Fitting a nanobody to a Chthonomonas protein

A glutamate sits in a loop just past a short helix, its negative charge flanked by a phenylalanine and a threonine. It belongs to our target, a predicted amidophosphoribosyltransferase from Chthonomonas, or possibly one domain of it. The binder is a nanobody, whose framework carries the loops CDR1, CDR2 and CDR3. Every structure and outcome here is a computational prediction, judged at the interface and never measured.

The target: MKVDVKAFAALCFHGLLDLVYPPKCLLCGTLLPEGALCTACIASFETLQPPFCVRCGAPTLKASSWCLQCAAGEVPAWDWSFAFGRYSGGLREAIHRLKYGGSTSLAAPLAHLLANAFHVGAIPEDALQIGNLAFDIVVPVPLHPKRLRQRGYNQSERIAFYFAKEKGWRLETRGLRRVRFAGPQTRLGAAARRENVVGAFEVTEPERFRGLSVVLVDDVITTGSTLGEIAKLLKQAGAARIWVLAVARD

The starting nanobody: QVQLVESGGGLVQAGGSLRLSCAASGFTISNYFTRWYRQAPGKEREWVAAINPGGDRTYYADSVKGRFTISRDNAKNTVYLQMNSLKPEDTAVYYCNVLVQLRLYLFYQYWGQGTQVTVSA

A model of the two together, with the target as the first chain:
């Protein structure tokens, strides 16, 4: 381990409190020099691997193929999708604590994992290709005001903030809102989930999206109904390109 | 050249045992987390087990706990997966994976080509 002298000095200046209250992995409790997730817990996450659908980005079994939904004509409005990992095990626990446990300190490590996973095959060419993509704005999936009061923050907005900061892209939190509260979508079938999200969102300021390339960020992709409805509305507002990103995919 | 070569796969009866090997060349395997993954026909690749650089901590998926043991021989630069009490659902191609941390929350992965394990009823 190499230690930057200036980083070490800053760590020592602020680290007196950390010696009394050292940072710990929020999943296993292991002491950390920095961050909120240890390498062992991250190593246990089931990361999503190629191949991906050539149309929508969903995981597939065959390279250079469309996933079952796209092949069946259920092509989403977005241009590509990506998730860091599978919504299971430790990654599900981390997201659950971010959503419900008030552990907002998890947003940064999860966002950095997502941002860095664009670099599939990190070094050499694939990482450079993904890292050279530029988007105009990063847009979080909005949370209904009632849910925001219950939870105290929008976890997707927290993830989007750190993701945008890591990429050097502008965060846009205005002009898109959720206007209809709906119950948990896991209790509905796929068709009912699709109908449940229609009319649930509104683009109030379409000029914020017109002609722009957009990264739409959520914590988890499940059926994709929510993200698909938002992507449709953003395209209608004139967005030029939409990629959907999430920490996990179910 | 960085390479991971899996070996030791084959056909085995349910309840039997196999030991898989992952031989590393071009780097020192004990500097990194090493993991085993598997992919059954028609399924996505899934994590199975991991060993940390120190070798003193091992981790297992719930589906294999108590039956599989990951270990390492530093002199041979090789990681092993001892698979006992094998079940037909353990049938898969098994992959060795090395996780390299380039910076905080930035990881690169090396993959082997895999070795087939087939467990007959």
């Amino acid at each position: 381990m190499k230690v930057d002298v200036k980083a070490f000095a800053a760590l020592c200046f602020h680290g007196l409190l950390d010696l009394v209250y050292p940072p710990k992995c929020l999943l296993c409790g292991t002491l950390l020099p920095e961050g909120a997730l240890c390498t062992a817990c991250i190593a246990s996450f089931e990361t999503l691997q190629p191949p991906f659908c050539v149309r929508c980005g969903a995981p597939t079994l065959k390279a250079s193929s469309w996933c079952l939904q796209c092949a069946a004509g259920e092509v989403p409005a977005w241009d590509w999708s990506f998730a860091f990992g599978r919504y299971s095990g430790g990654l599900r626990e981390a997201i659950h604590r971010l959503k419900y446990g008030g552990s907002t300190s998890l947003a940064a490590p999860l966002a950095h994992l997502l941002a860095n996973a664009f670099h599939v095959g990190a070094i050499p060419e694939d990482a450079l290709q993904i890292g050279n993509l530029a988007f105009d704005i990063v847009v979080p999936v909005p949370l209904h005001p009632k849910r925001l009061r219950q939870r105290g923050y929008n976890q997707s907005e927290r993830i989007a903030f750190y993701f945008a900061k890591e990429k050097g892209w502008r965060l846009e939190t205005r002009g898109l809102r959720r206007v209809r509260f709906a119950g948990p979508q896991t209790r509905l079938g796929a068709a009912a989930r699709r109908e449940n999200v229609v009319g649930a969102f509104e683009v109030t300021e379409p000029e914020r999206f017109r002609g722009l390339s957009v990264v739409l960020v959520d914590d988890v992709i499940t059926t994709g109904s929510t993200l698909g409805e938002i992507a449709k509305l953003l395209k209608q507002a004139g967005a030029a390109r939409i990629w959907v990103l999430a920490v996990a995919r179910d | 050249q960085v390479q991971l070569v899996e070996s030791g796969g084959g056909l085995v009866q349910a309840g039997g045992s196999l030991r898989l090997s992952c031989a590393a060349s071009g780097f020192t395997i004990s500097n990194y987390f090493t993991r085993w993954y598997r992919q059954a026909p028609g399924k996505e690749r899934e994590w199975v087990a991991a060993i940390n650089p120190g070798g003193d901590r091992t981790y297992y998926a719930d589906s294999v706990k108590g039956r599989f043991t990951i270990s390492r021989d530093n002199a041979k630069n090789t990681v092993y997966l001892q698979m006992n009490s094998l079940k037909p659902e353990d049938t898969a191609v098994y992959y060795c994976n090395v996780l390299v941390q380039l910076r905080l929350y930035l990881f690169y992965q090396y993959w082997g080509q895999g070795t087939q394990v087939t467990v007959s009823a």

Numbering runs sequentially along each chain, without an antibody scheme. The starting nanobody, which has no reliably modelled position on the target, is the best design so far.

Changing the binder's arginine 57 to serine in CDR2 and leucine 102 to glycine in CDR3 gives a poorer predicted binder. Both replacements shrink a side chain, but neither version docks convincingly, so no contact explains the drop.

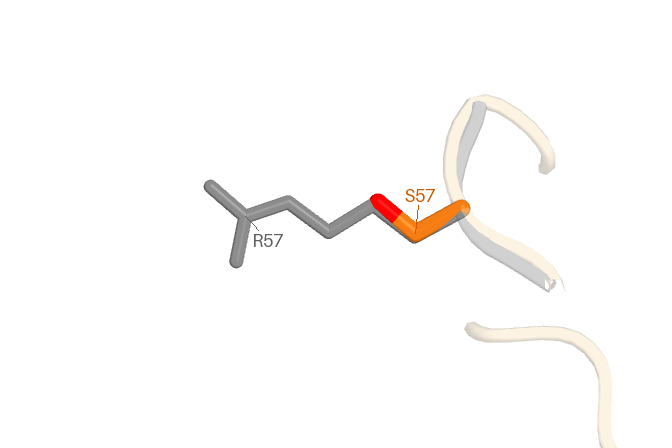
Arginine 57 to serine, with the old binder overlaid on the new pose and no target residue near enough to draw; close-ups show old side chains in gray, new ones in orange and target residues in blue. The close-ups each come from a single predicted structure, whose polar contacts are dashed; the description keeps to bonds found in a majority of the models.

With leucine 106 to tyrosine in CDR3, predicted binding is essentially unchanged. The model now places the ring against the target's Asn116 and Val120. There seems to be room for it but no clear benefit, and leucine stays.

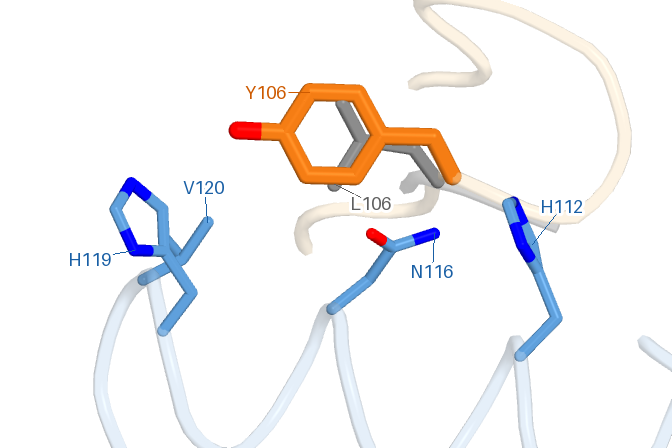
Leucine 106 to tyrosine, with the target's His112, Asn116, His119 and Val120.

Pairing phenylalanine 33 to tyrosine in CDR1 with leucine 104 to asparagine in CDR3 reduces predicted binding. Both make a greasy side chain more polar, but the pose is uncertain before and after, and neither can be singled out.

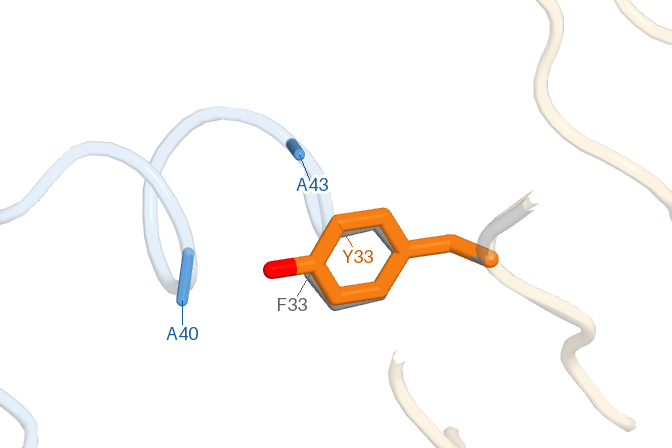
Phenylalanine 33 to tyrosine by the target's Ala40 and Ala43, with the old binder overlaid on the new pose.

Arginine 57 to proline also makes a poorer predicted binder. Proline removes a charge and constrains the backbone of CDR2, though without a dependable pose the cause is unknown.

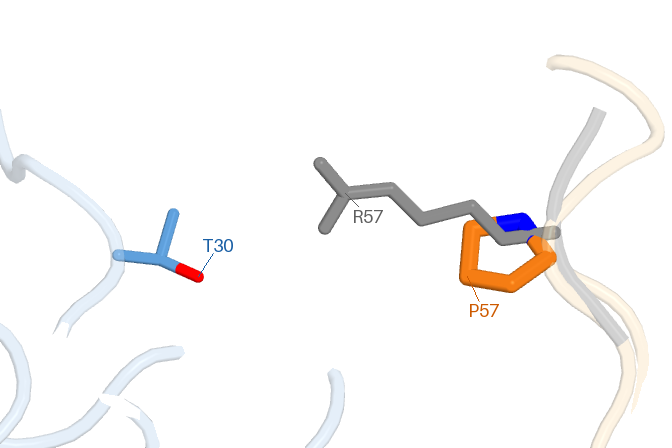
Arginine 57 to proline, near the target's Thr30.

Predicted binding is reduced by tyrosine 105 to serine in CDR3. Serine keeps a hydroxyl but gives up the ring and its reach. That may matter, but the placement is too uncertain to tell.

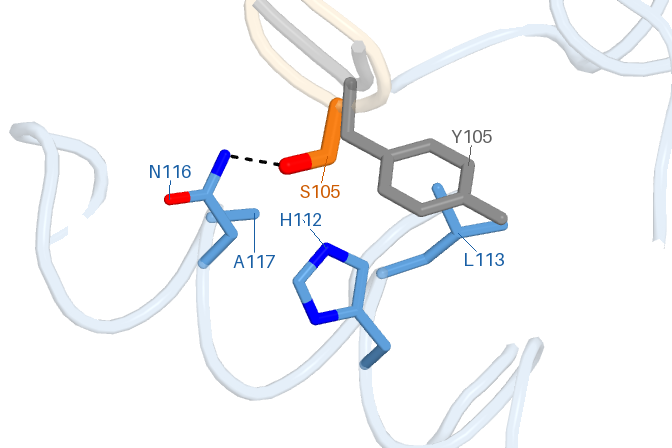
Tyrosine 105 to serine by the target's His112, Leu113, Asn116 and Ala117, with the old binder overlaid on the new pose.

Tyrosine 105 to histidine, together with phenylalanine 107 to tryptophan, yields a poorer predicted binder. Both CDR3 positions stay aromatic while changing size, and again there are no trustworthy contacts to interpret. None of the replacements up to here is kept.

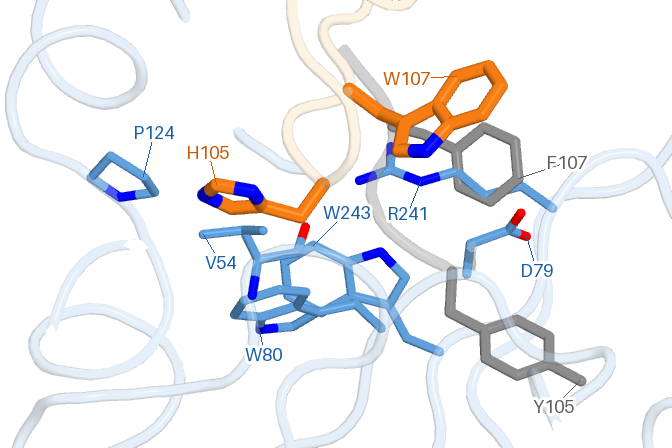
Tyrosine 105 to histidine and phenylalanine 107 to tryptophan, with the old binder overlaid on the new pose and target residues including Val54, Trp80 and Trp243.

Threonine 34 to valine in CDR1 improves predicted binding, making this the best design so far. The nanobody now has a credible pose, yet Val34 makes no consistent contact with the target. Valine has threonine's shape with a methyl in place of the hydroxyl, so it may help indirectly, by packing within the nanobody and steadying the loop.

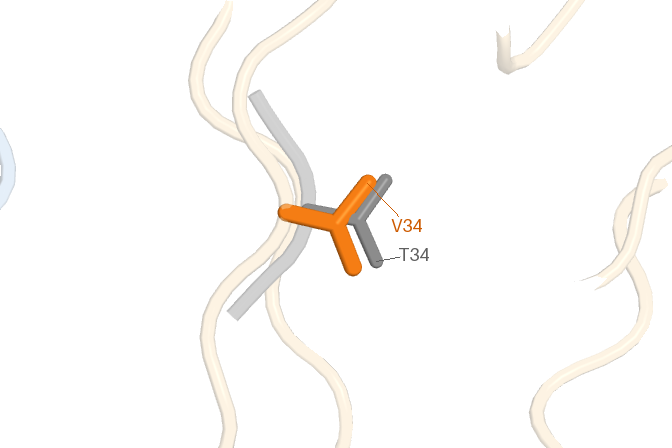
Threonine 34 to valine, with no target residue near enough to draw.

Arginine 35 to serine in CDR1, combined with tyrosine 108 to leucine in CDR3, makes a far better predicted binder, and both are carried forward. The binder's Arg35 lay against the target's Ala43 and hydrogen-bonded to its backbone. Ser35 only grazes that alanine, and the framework's Tyr37 takes up a hydrogen bond to its backbone instead. At position 108, leucine just brushes the target's Val120, as tyrosine did.

Elsewhere, the binder's Glu44 switches its salt bridge from the target's Arg86 to Arg92 and settles against Ser88. The binder's Trp47 leaves the target's Glu46, and its Gln101 loses a hydrogen bond to the target's Thr39. Smaller side chains may let the nanobody seat itself differently, but the gain belongs to the pair.

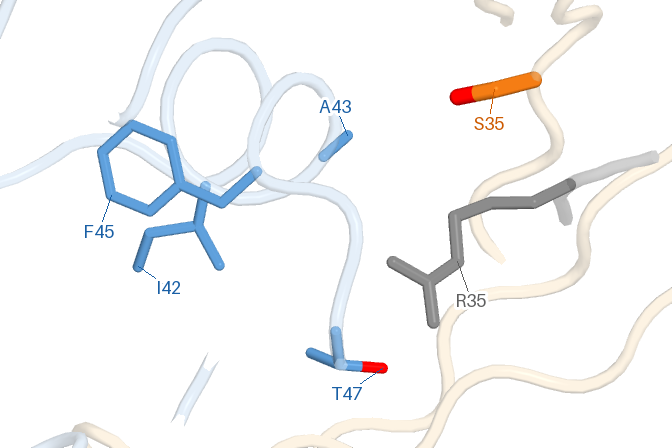
Arginine 35 to serine, with the target's Ile42, Ala43, Phe45 and Thr47.

Predicted binding falls sharply with tyrosine 59 to leucine in CDR2 and leucine 104 to glutamate in CDR3. The binder's Tyr59 rested on the target's Ala40, and its Leu104 on the target's Glu34 and Gly35. Now the pose is uncertain. A glutamate beside Glu34 could be repelled, although losing the tyrosine ring may matter as well.

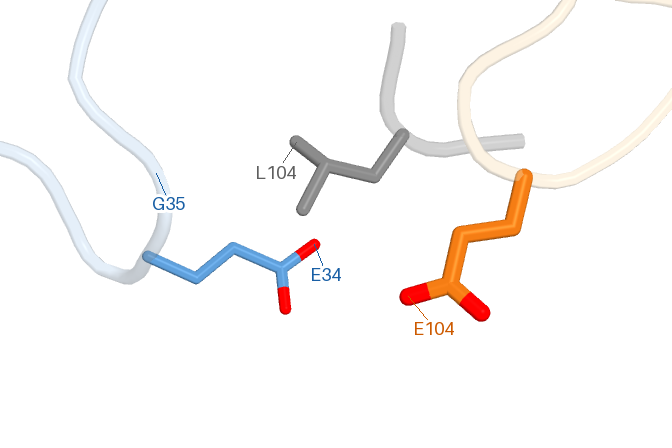
Leucine 104 to glutamate, overlaid on the earlier pose beside the target's Glu34 and Gly35.

Glutamine 109 to phenylalanine in CDR3 gives a much poorer predicted binder. The glutamine hydrogen-bonded to the backbone of the target's Phe45 and Thr47, and to the Thr47 side chain. Phenylalanine still lies against Thr47, but its ring cannot replace those bonds, which probably explains the loss. The binder's Trp111 also leaves the target's Glu46, and its Glu44 comes near the like-charged Asp250 of the target. Closer packing of the binder's Leu108 on the target's Val120 does not compensate.

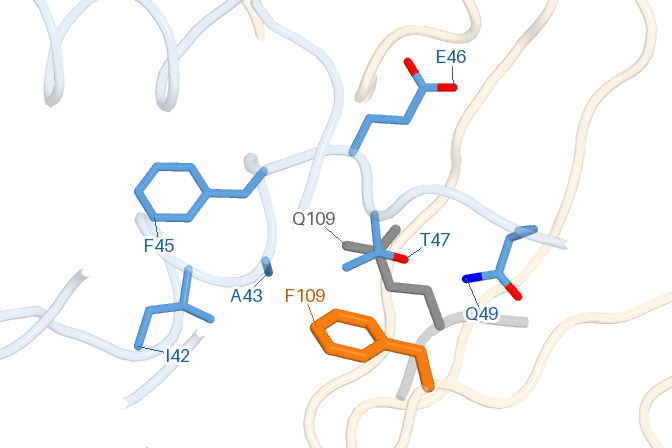
Glutamine 109 to phenylalanine, with target residues including Phe45, Glu46 and Thr47.

With leucine 99 to glutamine in CDR3, predicted binding is greatly reduced. The leucine nestled against Ile42 and Ala43 on the target's short helix, and the variant has no reliable pose. A polar amide is likely a poor match for those hydrocarbon side chains.

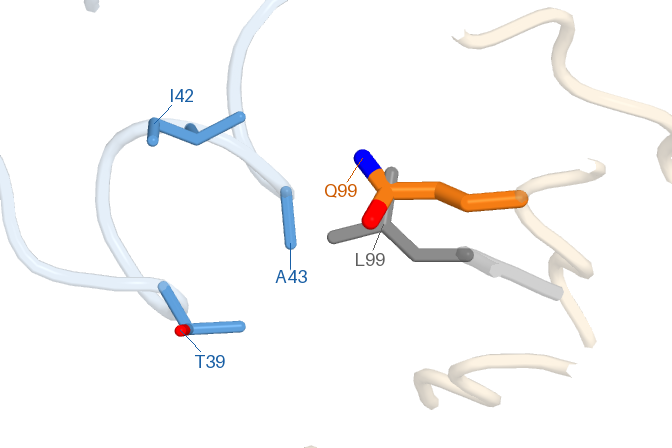
Leucine 99 to glutamine, with the target's Thr39, Ile42 and Ala43.

Leucine 108 to lysine is a far poorer predicted binder too. The leucine made only a glancing contact with the target's Val120, yet the model can no longer place the nanobody with confidence. So light a contact hardly explains this; perhaps a charge is unwelcome near the valine, or disturbs CDR3 itself.

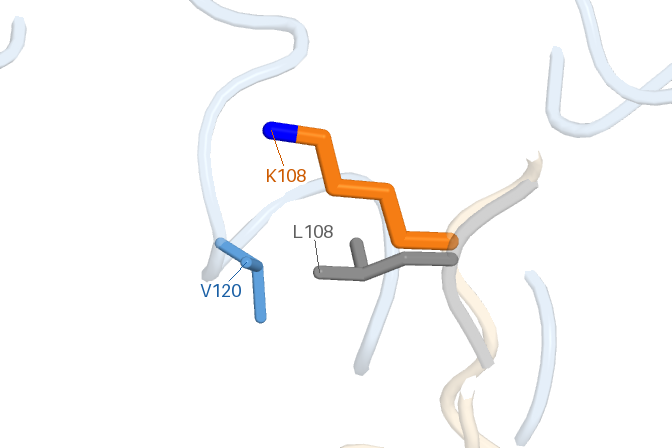
Leucine 108 to lysine, overlaid on the earlier pose beside the target's Val120.

Changing leucine 99 to tryptophan and leucine 104 to arginine greatly reduces predicted binding. The leucines covered the target's Ile42 and Ala43, and its Glu34 and Gly35, respectively, and the variant docks unconvincingly. Tryptophan may be too bulky for the helix. Arginine might seem a natural partner for Glu34, but any benefit is invisible in this pairing.

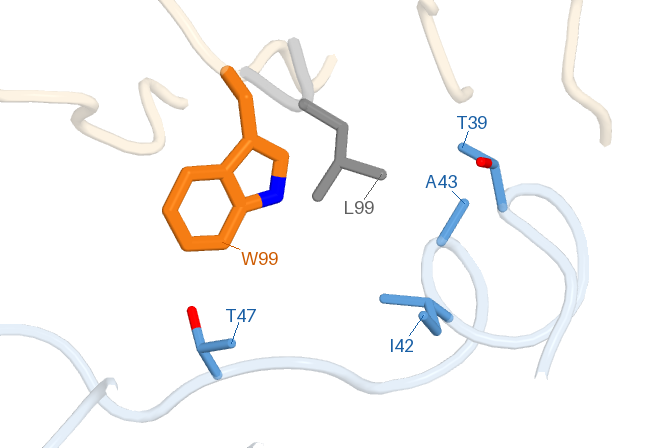
Leucine 99 to tryptophan, overlaid on the earlier pose with the target's Thr39, Ile42, Ala43 and Thr47.

Arginine 103 to glutamate with leucine 106 to serine produces a much poorer predicted binder. In CDR3, Arg103 hydrogen-bonded to the target's Asn116, while Leu106 lay across Asn116 and Val120. No dependable pose survives. Reversing the charge and stripping away the greasy side chain could each be responsible.

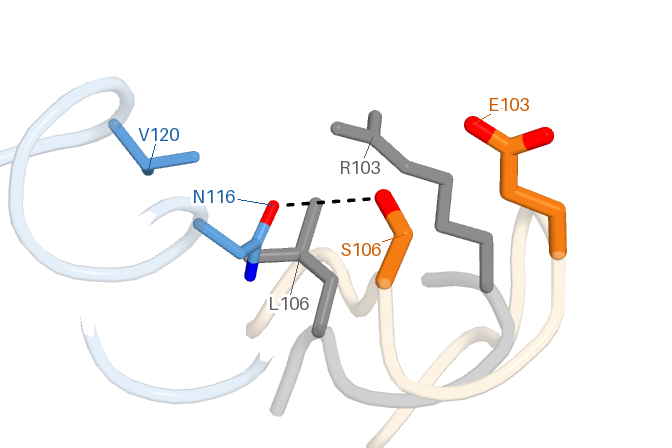
Arginine 103 to glutamate and leucine 106 to serine, with the target's Asn116 and Val120.

Phenylalanine 107 to tyrosine in CDR3 improves predicted binding and is kept. Both rings sit against the target's Ile42 and Leu113, bridging two helices. The added hydroxyl has no identified hydrogen-bond partner on the target, so the contacts leave the gain unexplained.

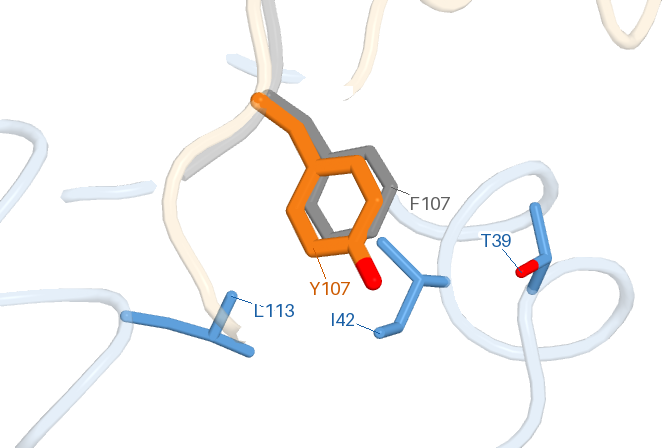
Phenylalanine 107 to tyrosine, with the target's Thr39, Ile42 and Leu113.

That design is the best overall, a far better predicted binder than the start, with a confidently modelled interface. It carries Val34, Ser35, Tyr107 and Leu108.

The final nanobody: QVQLVESGGGLVQAGGSLRLSCAASGFTISNYFVSWYRQAPGKEREWVAAINPGGDRTYYADSVKGRFTISRDNAKNTVYLQMNSLKPEDTAVYYCNVLVQLRLYLYLQYWGQGTQVTVSA

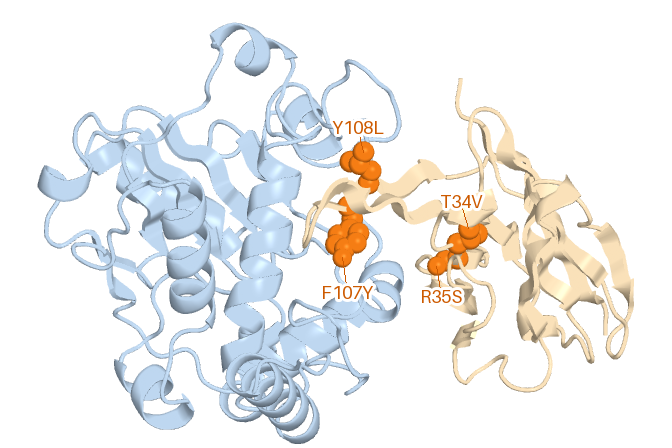
The final complex, with the target in pale blue, the binder in pale orange and side chains that differ from the start as orange spheres.

For this target, the predictions favor hydrophobic packing framed by well-placed polar groups. The helix from Thr39 to Ala43 is covered by the binder's Phe33, Tyr59 and Leu99, and Tyr107 spans from Ile42 to Leu113. The binder's Tyr105 lies along the target's Pro109, His112 and Leu113 and hydrogen-bonds to Ala36 and Asn116, with the binder's Arg103, Leu104 and Leu106 making contacts around it. The target's exposed backbone at Ala43, Phe45 and Thr47 suits hydrogen-bonding side chains, here Tyr37 and Gln109. The framework adds salt bridges, from Arg45 to the target's Glu46 and from Glu44 to the target's Arg92.

The predictions also favor valine at binder position 34, and serine at 35 together with leucine at 108. They argue against a polar amide at 99, lysine at 108, shrinking Tyr105 to serine, and trading the hydrogen bonds of Gln109 for a greasy ring.